# Reading a nanobody interface, substitution by substitution

The target was a SpoVT-AbrB domain-containing protein from Paenibacillus. Its site combined two loops, a short stretch of strand and one face of a helix.

Target sequence: MQKKKYIRSLDEIGRFVLPKQLRKELHLGEKQMLEVFSDGERIIIEKYDNLEPCLVTGESTKANHTFAFGNGTVTLSPEGLEKLIEELSEYKKSHSDD

Starting nanobody: QVQLQESGGGLVQPGGSLRLSCAASGFTVGHSLMTWVRQAPEKGLEWVSTILPGGGTTYYKDSVKGRFTVSRDNAKNTLYLQMNSLKPEDAAQYYCAALVFDRSISGIYRGQGTQVTVSS

Folding the sequences together gives this model.
């Protein structure tokens, strides 16, 4: 496949338009989340689907939510969140005098 | 200072067993969500198993159910992963991680890892 390249300029607040052909090739629809990071002198842009596994159950579905927590983030499914809250509630009740 | 130290990795033949340990300090293992994750070369981090705080409900990745057992010893403040019937696809750097709910140190912490190698 022949490599295609696109030339774009950044505007004064750092925006540029992802070429329509690239968006079609990668199936990037409206509101598609993208992961952006640097690699040496390159900027890498990748498709971001929230398919990280739940920290409790290991489920990897779009129903997962990612929360800020202390020094990082935690990803939980609805079921995983319920189970964690249940266990923490039981712990708090059994140690309420502490 | 929160610290997690994995040990017990090594070289084992397919079908063999290893027991990983994760000694914790600076927080209470039994009050935390503890998890094992692993990373093989050219792969991202893969969730393996979790044990919840309090009652200790356990969860496992499907491919390790029946072969791996997560447990903890609250008196020693240590998390374990017993790995039986090891397969080549289980070879990885194994990390212990904790979700800590202590107000002053709440957050996610991970150890340095221990290497598990499975080869004939």
């Amino acid at each position: 496949m022949q490599k295609k390249k696109y030339i774009r300029s950044l505007d004064e607040i750092g925006r540029f338009v992802l070429p329509k052909q690239l968006r079609k090739e990668l199936h990037l629809g409206e509101k598609q989340m993208l992961e952006v990071f640097s690699d040496g002198e390159r900027i890498i842009i990748e498709k971001y689907d929230n398919l990280e596994p739940c920290l409790v159950t290991g489920e990897s579905t779009k129903a997962n939510h990612t929360f800020a927590f202390g020094n990082g983030t935690v990803t939980l499914s609805p079921e995983g969140l319920e189970k964690l809250i249940e266990e923490l509630s039981e712990y708090k009740k059994s140690h309420s005098d502490d | 200072q929160v610290q997690l130290q994995e040990s017990g990795g090594g070289l084992v033949q397919p079908g063999g067993s290893l027991r990983l340990s994760c000694a914790a300090s600076g927080f209470t293992v039994g009050h935390s969500l503890m998890t094992w994750v692993r990373q093989a070369p050219e792969k991202g981090l893969e969730w393996v198993s979790t044990i919840l705080p309090g009652g200790g409900t356990t969860y496992y990745k499907d491919s390790v159910k029946g072969r791996f057992t997560v447990s903890r010893d609250n008196a020693k403040n240590t998390l374990y992963l017993q790995m039986n019937s090891l397969k080549p696809e289980d070879a990885a750097q194994y990390y212990c991680a904790a979700l800590v709910f202590d107000r002053s140190i709440s957050g996610i912490y991970r150890g340095q890892g221990t290497q598990v190698t499975v080869s004939s």

The target's loops ran from Pro53 to Gly58 and from Phe69 to Asn71, the strand held Val74, and the helical face extended from Glu79 to His95. Numbering is sequential along each chain and follows no antibody scheme.

All structures and effects came from computing and comparing interfaces, and none was measured. Each mutant was judged against its parent, the best nanobody up to that point.

## 1. Leu99Trp and Val100Ile

For Leu99Trp with Val100Ile, the predicted effect on binding was unfavorable. In CDR3, Leu99 had rested against the target's Leu55, Phe69 and Val74, while its neighbor Val100 only grazed that phenylalanine. The mutant could not be placed reliably, perhaps because tryptophan was too bulky.

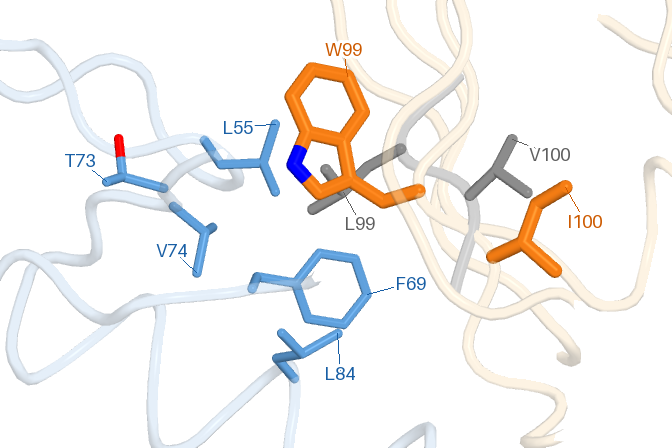
Leu99Trp and Val100Ile near target Leu55, Phe69 and Val74, with old side chains gray, new ones orange and target residues blue. Each close-up shows one of several predicted models, with close polar atoms joined by dashes; some don't hold up in repeat predictions, and the text doesn't count them.

## 2. Leu52His

The Leu52His mutant seemed, in the prediction, to bind far less strongly than the parent. Leu52 in CDR2 had touched target Val56, Lys83 and Glu87. No convincing complex formed, suggesting that a polar ring was a poor substitute for leucine's nonpolar packing.

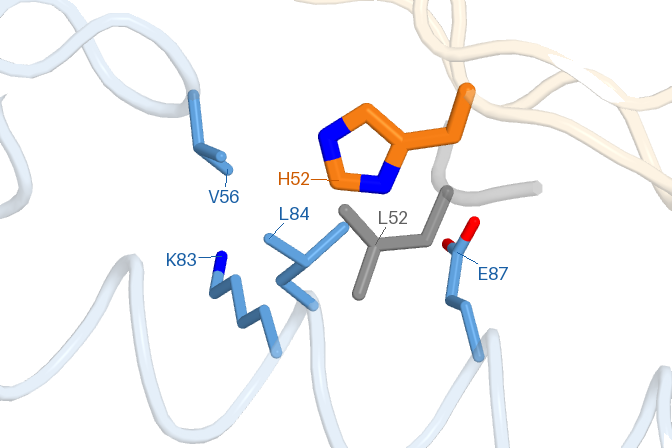
Leu52His beside target Val56, Lys83 and Glu87.

## 3. Tyr59His and Leu99Asn

Modelling judged Tyr59His with Leu99Asn detrimental. Tyr59 in CDR2 had covered target Val56 and Thr57, and the binder's Leu99 had occupied a hydrophobic patch. Smaller, more polar side chains probably served these surfaces less well, though the binding geometry was uncertain.

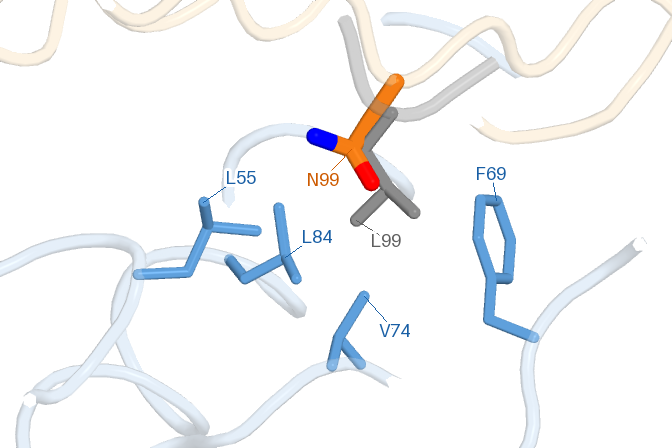
Leu99Asn among target Leu55, Phe69, Val74 and Leu84.

## 4. His31Asp and Ser106Pro

For His31Asp with Ser106Pro, the computed verdict was favorable, and this mutant became the parent. Asp31 in CDR1 kept histidine's packing and hydrogen bond with target Tyr91. Pro106 in CDR3 retained serine's contact with target Phe69, added Gly70 and formed a backbone-to-backbone hydrogen bond with Asn71. Proline may have stiffened the loop in a useful shape, but neither substitution was tested alone.

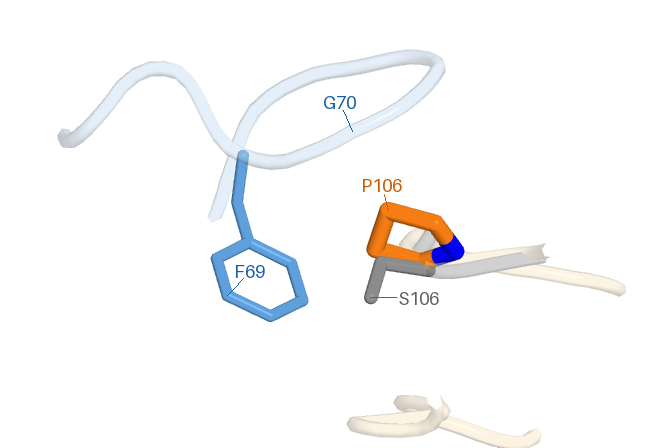
Ser106Pro by target Phe69 and Gly70, with the old binder laid onto the new pose.

## 5. Tyr59Met and Leu99Tyr

The Tyr59Met and Leu99Tyr mutant was predicted to bind much more weakly than the parent. It had no dependable pose. Methionine removed the ring covering target Val56 and Thr57, while tyrosine may have crowded target Leu55 and Phe69.

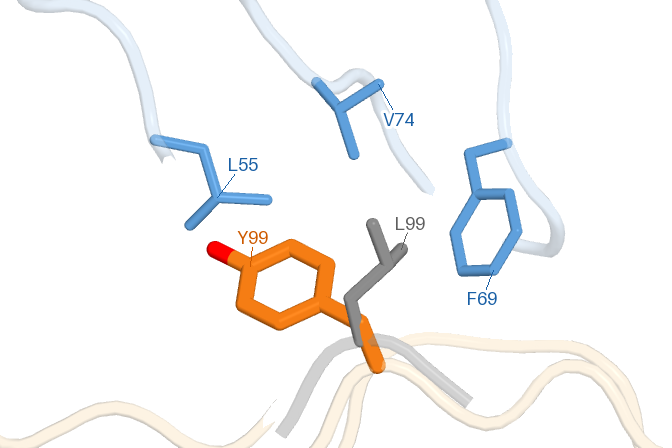
Leu99Tyr facing target Leu55, Phe69 and Val74.

## 6. Gly54Leu and Gly107Glu

Gly54Leu with Gly107Glu was computed to be beneficial, and both were carried forward. Each glycine had only brushed the target. Leu54 in CDR2 now lay against target Glu86 and Glu90, with its backbone hydrogen-bonded to Glu87, while Glu107 in CDR3 met target Asn71.

CDR3 contacts also shifted. Its Asp102 gained a hydrogen bond to target Tyr91, its Phe101 traded target Phe69 for Glu87, and its Pro106 left target Gly70.

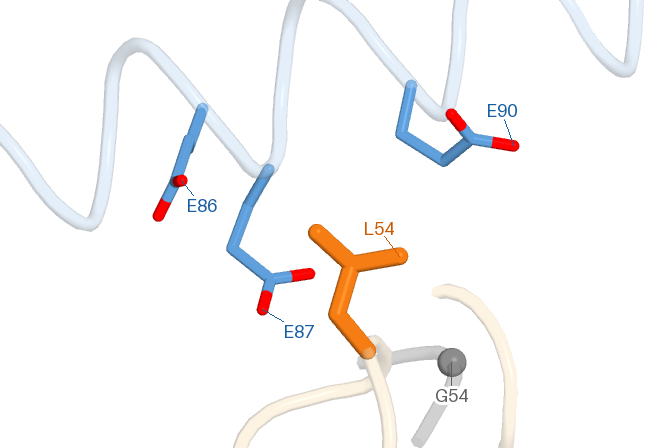
Gly54Leu by target Glu86, Glu87 and Glu90, with the old binder laid onto the new pose.

## 7. Leu52Asn and Ile108Ser

For Leu52Asn with Ile108Ser, the binding prediction was strongly unfavorable. Binder Leu52 had contacted target Val56 and Glu87, and Ile108 in CDR3 had hydrogen-bonded through its backbone to target Asn71. Serine could in principle keep that bond, so lost hydrophobic bulk was a plausible cause, but no trustworthy structure emerged to check it.

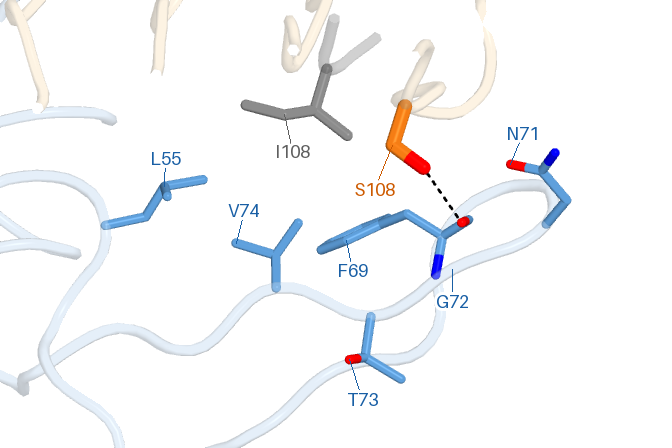
Ile108Ser near target Phe69, Asn71 and Val74.

## 8. Leu99Tyr and Phe101Met

With Leu99Tyr and Phe101Met, modelled binding appeared far weaker than the parent's. Binder Leu99 had touched target Leu55, Phe69 and Leu84, while binder Phe101 lay along the target helix at Leu84, Glu87, Leu88 and Tyr91. The mutant's placement was unresolved. Both replacements were largely hydrophobic, which hinted that shape mattered too.

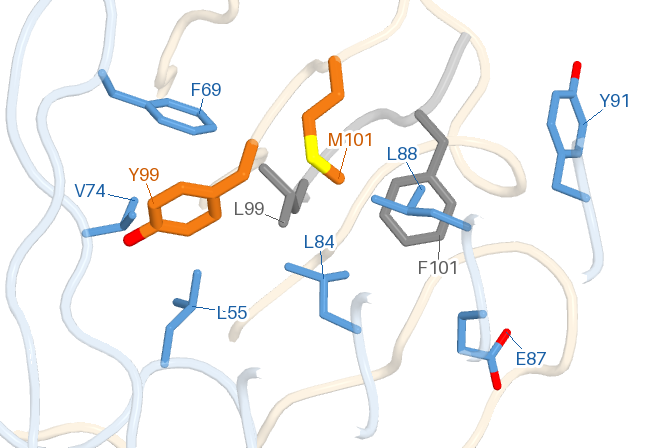
Leu99Tyr and Phe101Met with target Leu55, Phe69, Leu84, Leu88 and Tyr91.

## 9. Glu107Gly

The reversion Glu107Gly was predicted to be beneficial and gave the next parent. Glycine gave up glutamate's packing against target Asn71, but binder Pro106 regained target Gly70 and its backbone hydrogen bond with Asn71. This apparently outweighed other losses, including the bond from binder Asp102 to target Tyr91. Glycine's flexibility may have let the loop settle.

This design differed from mutant 4 only by Gly54Leu and ranked above it, so that substitution helped on its own.

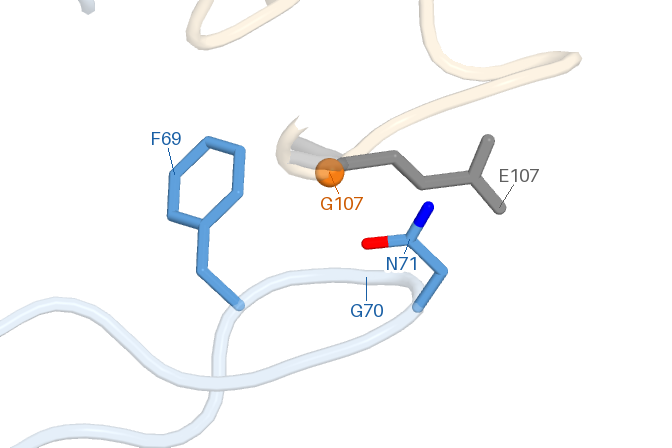
Glu107Gly beside target Phe69, Gly70 and Asn71.

## 10. Leu33Gln and Tyr59Ile

For Leu33Gln with Tyr59Ile, the modelled verdict was very unfavorable. In CDR1, Gln33 replaced leucine's packing against target Leu55 with a hydrogen bond to that residue's backbone. Binder Ile59 touched target Lys83 instead of Val56 and Thr57. New polar contacts apparently could not repay the lost packing.

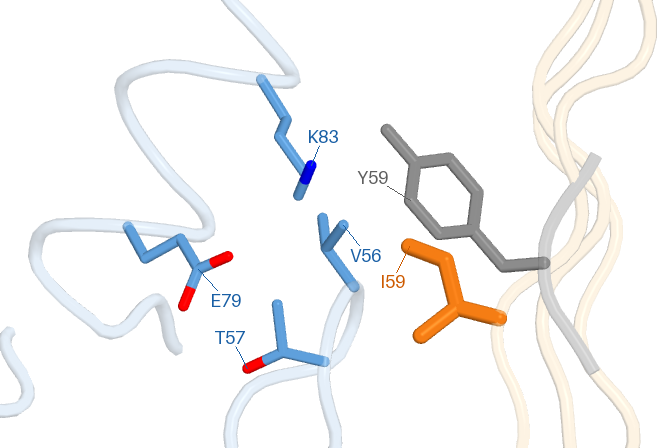
Tyr59Ile with target Val56, Thr57, Glu79 and Lys83.

## 11. Tyr59Ile

The mutant carrying Tyr59Ile alone was expected to bind less strongly than the parent. Isoleucine kept target Val56 but lost Thr57, probably for lack of tyrosine's reach, and binder Leu52 came away from target Val56. The drop was smaller than in mutant 10, implying that Leu33Gln had added harm there.

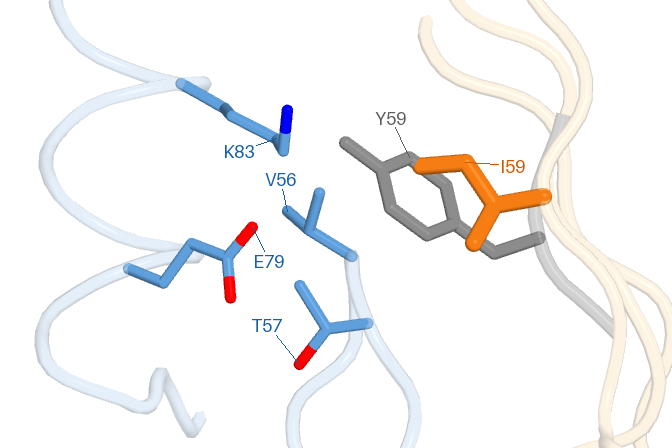
Tyr59Ile near target Val56 and Thr57.

## 12. Pro106Gln and Tyr109Ile

Computation rated Pro106Gln with Tyr109Ile detrimental. Binder Gln106 leaned on target Phe69 but lacked proline's contact with Gly70 and backbone bond with Asn71. Binder Tyr109 had only skimmed target Asn71, and isoleucine made no lasting contact, so losing proline seemed the likelier cause.

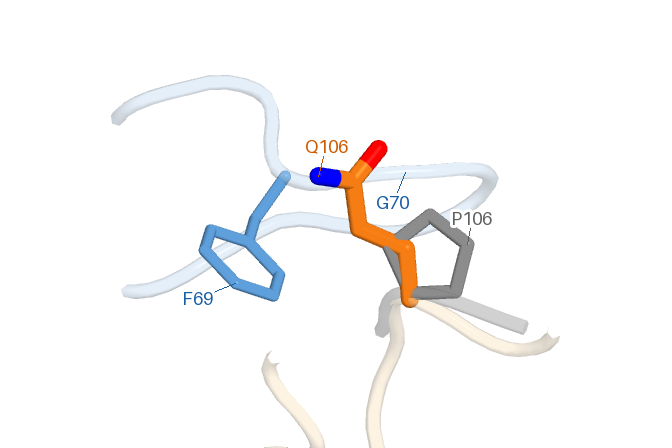
Pro106Gln beside target Phe69 and Gly70.

## 13. Leu54Lys and Tyr59Gln

For Leu54Lys with Tyr59Gln, the predicted effect was sharply unfavorable. Binder Lys54 reached target Tyr91 but lacked the backbone bond to Glu87, and binder Gln59 held target Val56 without Thr57. The binder's Asp31 also lost its packing against target Tyr91 and the hydrogen bond it had made to His95 in the parent. Lysine may have disturbed this end of the interface.

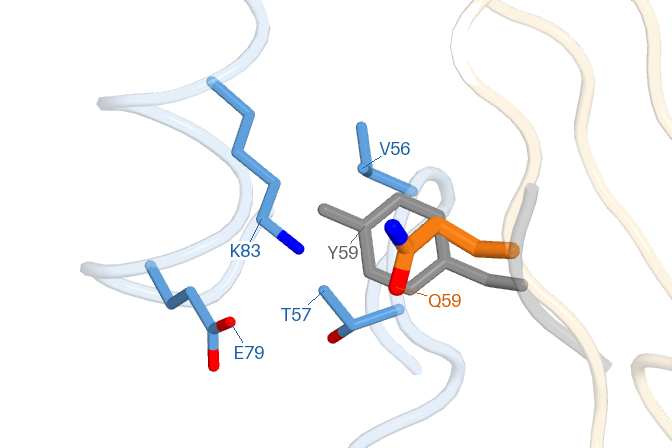
Tyr59Gln near target Val56, Thr57 and Lys83.

## 14. Tyr59Met and Leu99Tyr

Repeated on the newer parent, Tyr59Met with Leu99Tyr again gave far weaker predicted binding. No credible pose replaced the parent's packing against target Val56, Thr57 and the patch around Leu55. Having Leu54 in the binder did not rescue the pair.

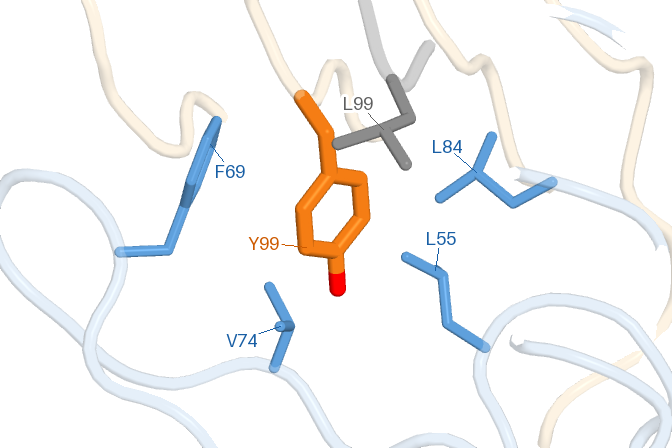
Leu99Tyr among target Leu55, Phe69, Val74 and Leu84.

## 15. Phe101Arg and Pro106Ala

Phe101Arg with Pro106Ala was modelled as highly detrimental, and the bound arrangement was uncertain. Arginine put a charge where phenylalanine had met target Leu84 and Leu88, while alanine removed the proline ring beside target Gly70. Either could have contributed.

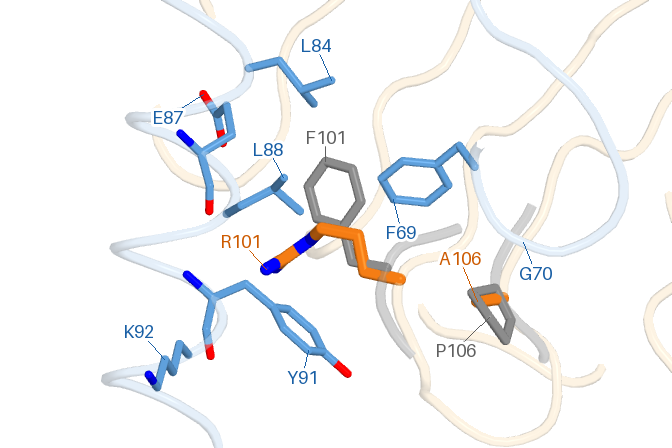
Phe101Arg and Pro106Ala near target Phe69, Gly70, Leu84 and Leu88, with the mutant laid onto the parent's pose.

## 16. Leu52Lys

For Leu52Lys, the computed binding verdict was strongly unfavorable. Leucine had sat against target Val56, and the mutant found no clear way to bind. As with histidine and asparagine, a polar group probably suited this nonpolar contact poorly.

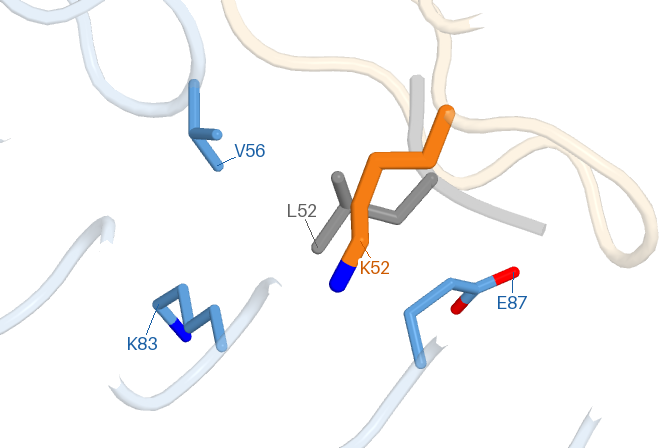
Leu52Lys beside target Val56, Lys83 and Glu87.

## 17. Asp31Val and Pro53Arg

The Asp31Val and Pro53Arg mutant seemed, as modelled, to bind less strongly than the parent. Binder Val31 could not keep aspartate's hydrogen bond to target His95 and scarcely reached Tyr91. In CDR2, Arg53 exchanged proline's packing against target Glu87 for a hydrogen bond from its own backbone. No salt bridge appeared that might have offset the losses.

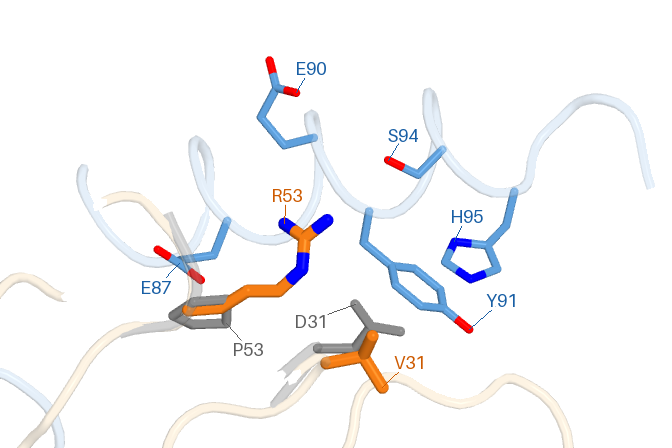
Asp31Val and Pro53Arg along target Glu87, Tyr91 and His95.

## The best design and what the target wants

Mutant 9 ranked highest, with predicted binding far better than that of the start. It carried His31Asp, Gly54Leu and Ser106Pro.

Final sequence: QVQLQESGGGLVQPGGSLRLSCAASGFTVGDSLMTWVRQAPEKGLEWVSTILPLGGTTYYKDSVKGRFTVSRDNAKNTLYLQMNSLKPEDAAQYYCAALVFDRSIPGIYRGQGTQVTVSS

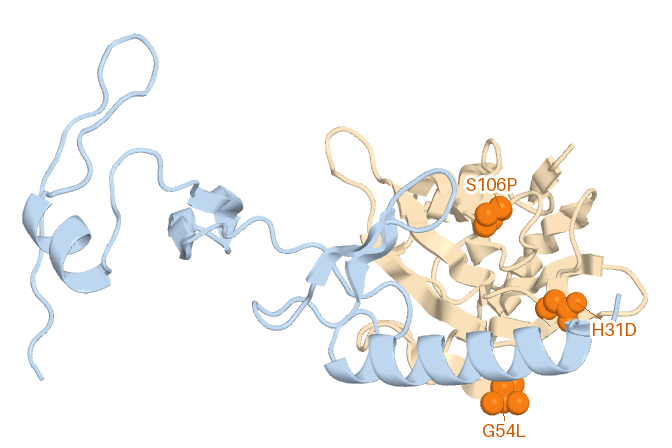
The whole final complex, with the target pale blue, the binder pale orange and side chains that differ from the start as orange spheres.

The predictions favored a largely hydrophobic center. Binder Leu33, Thr35, Trp47, Thr50, Leu52 and Tyr59 enclosed the target loop around Leu55 and Val56, with Trp47 and Thr50 hydrogen-bonding to its backbone. The binder's Leu99 bridged target Leu55, Phe69 and Leu84, and its aromatic Phe101 covered the helix.

At the edges, they favored binder Leu54, whose backbone bonded to target Glu87, and Asp31, a short polar side chain within reach of target His95, which arrived together with Pro106. That proline and a glycine at 107 suited the target's other loop, where the backbones of binder Pro106 and Ile108 held target Asn71.

The predictions argued most directly against polar or charged residues at binder position 52, isoleucine in place of the ring at 59, and glutamate at 107. Bulky aromatic or polar residues at 99, glutamine at 33 and replacements for Phe101 or Pro106 also looked worth avoiding, though that evidence came from paired substitutions.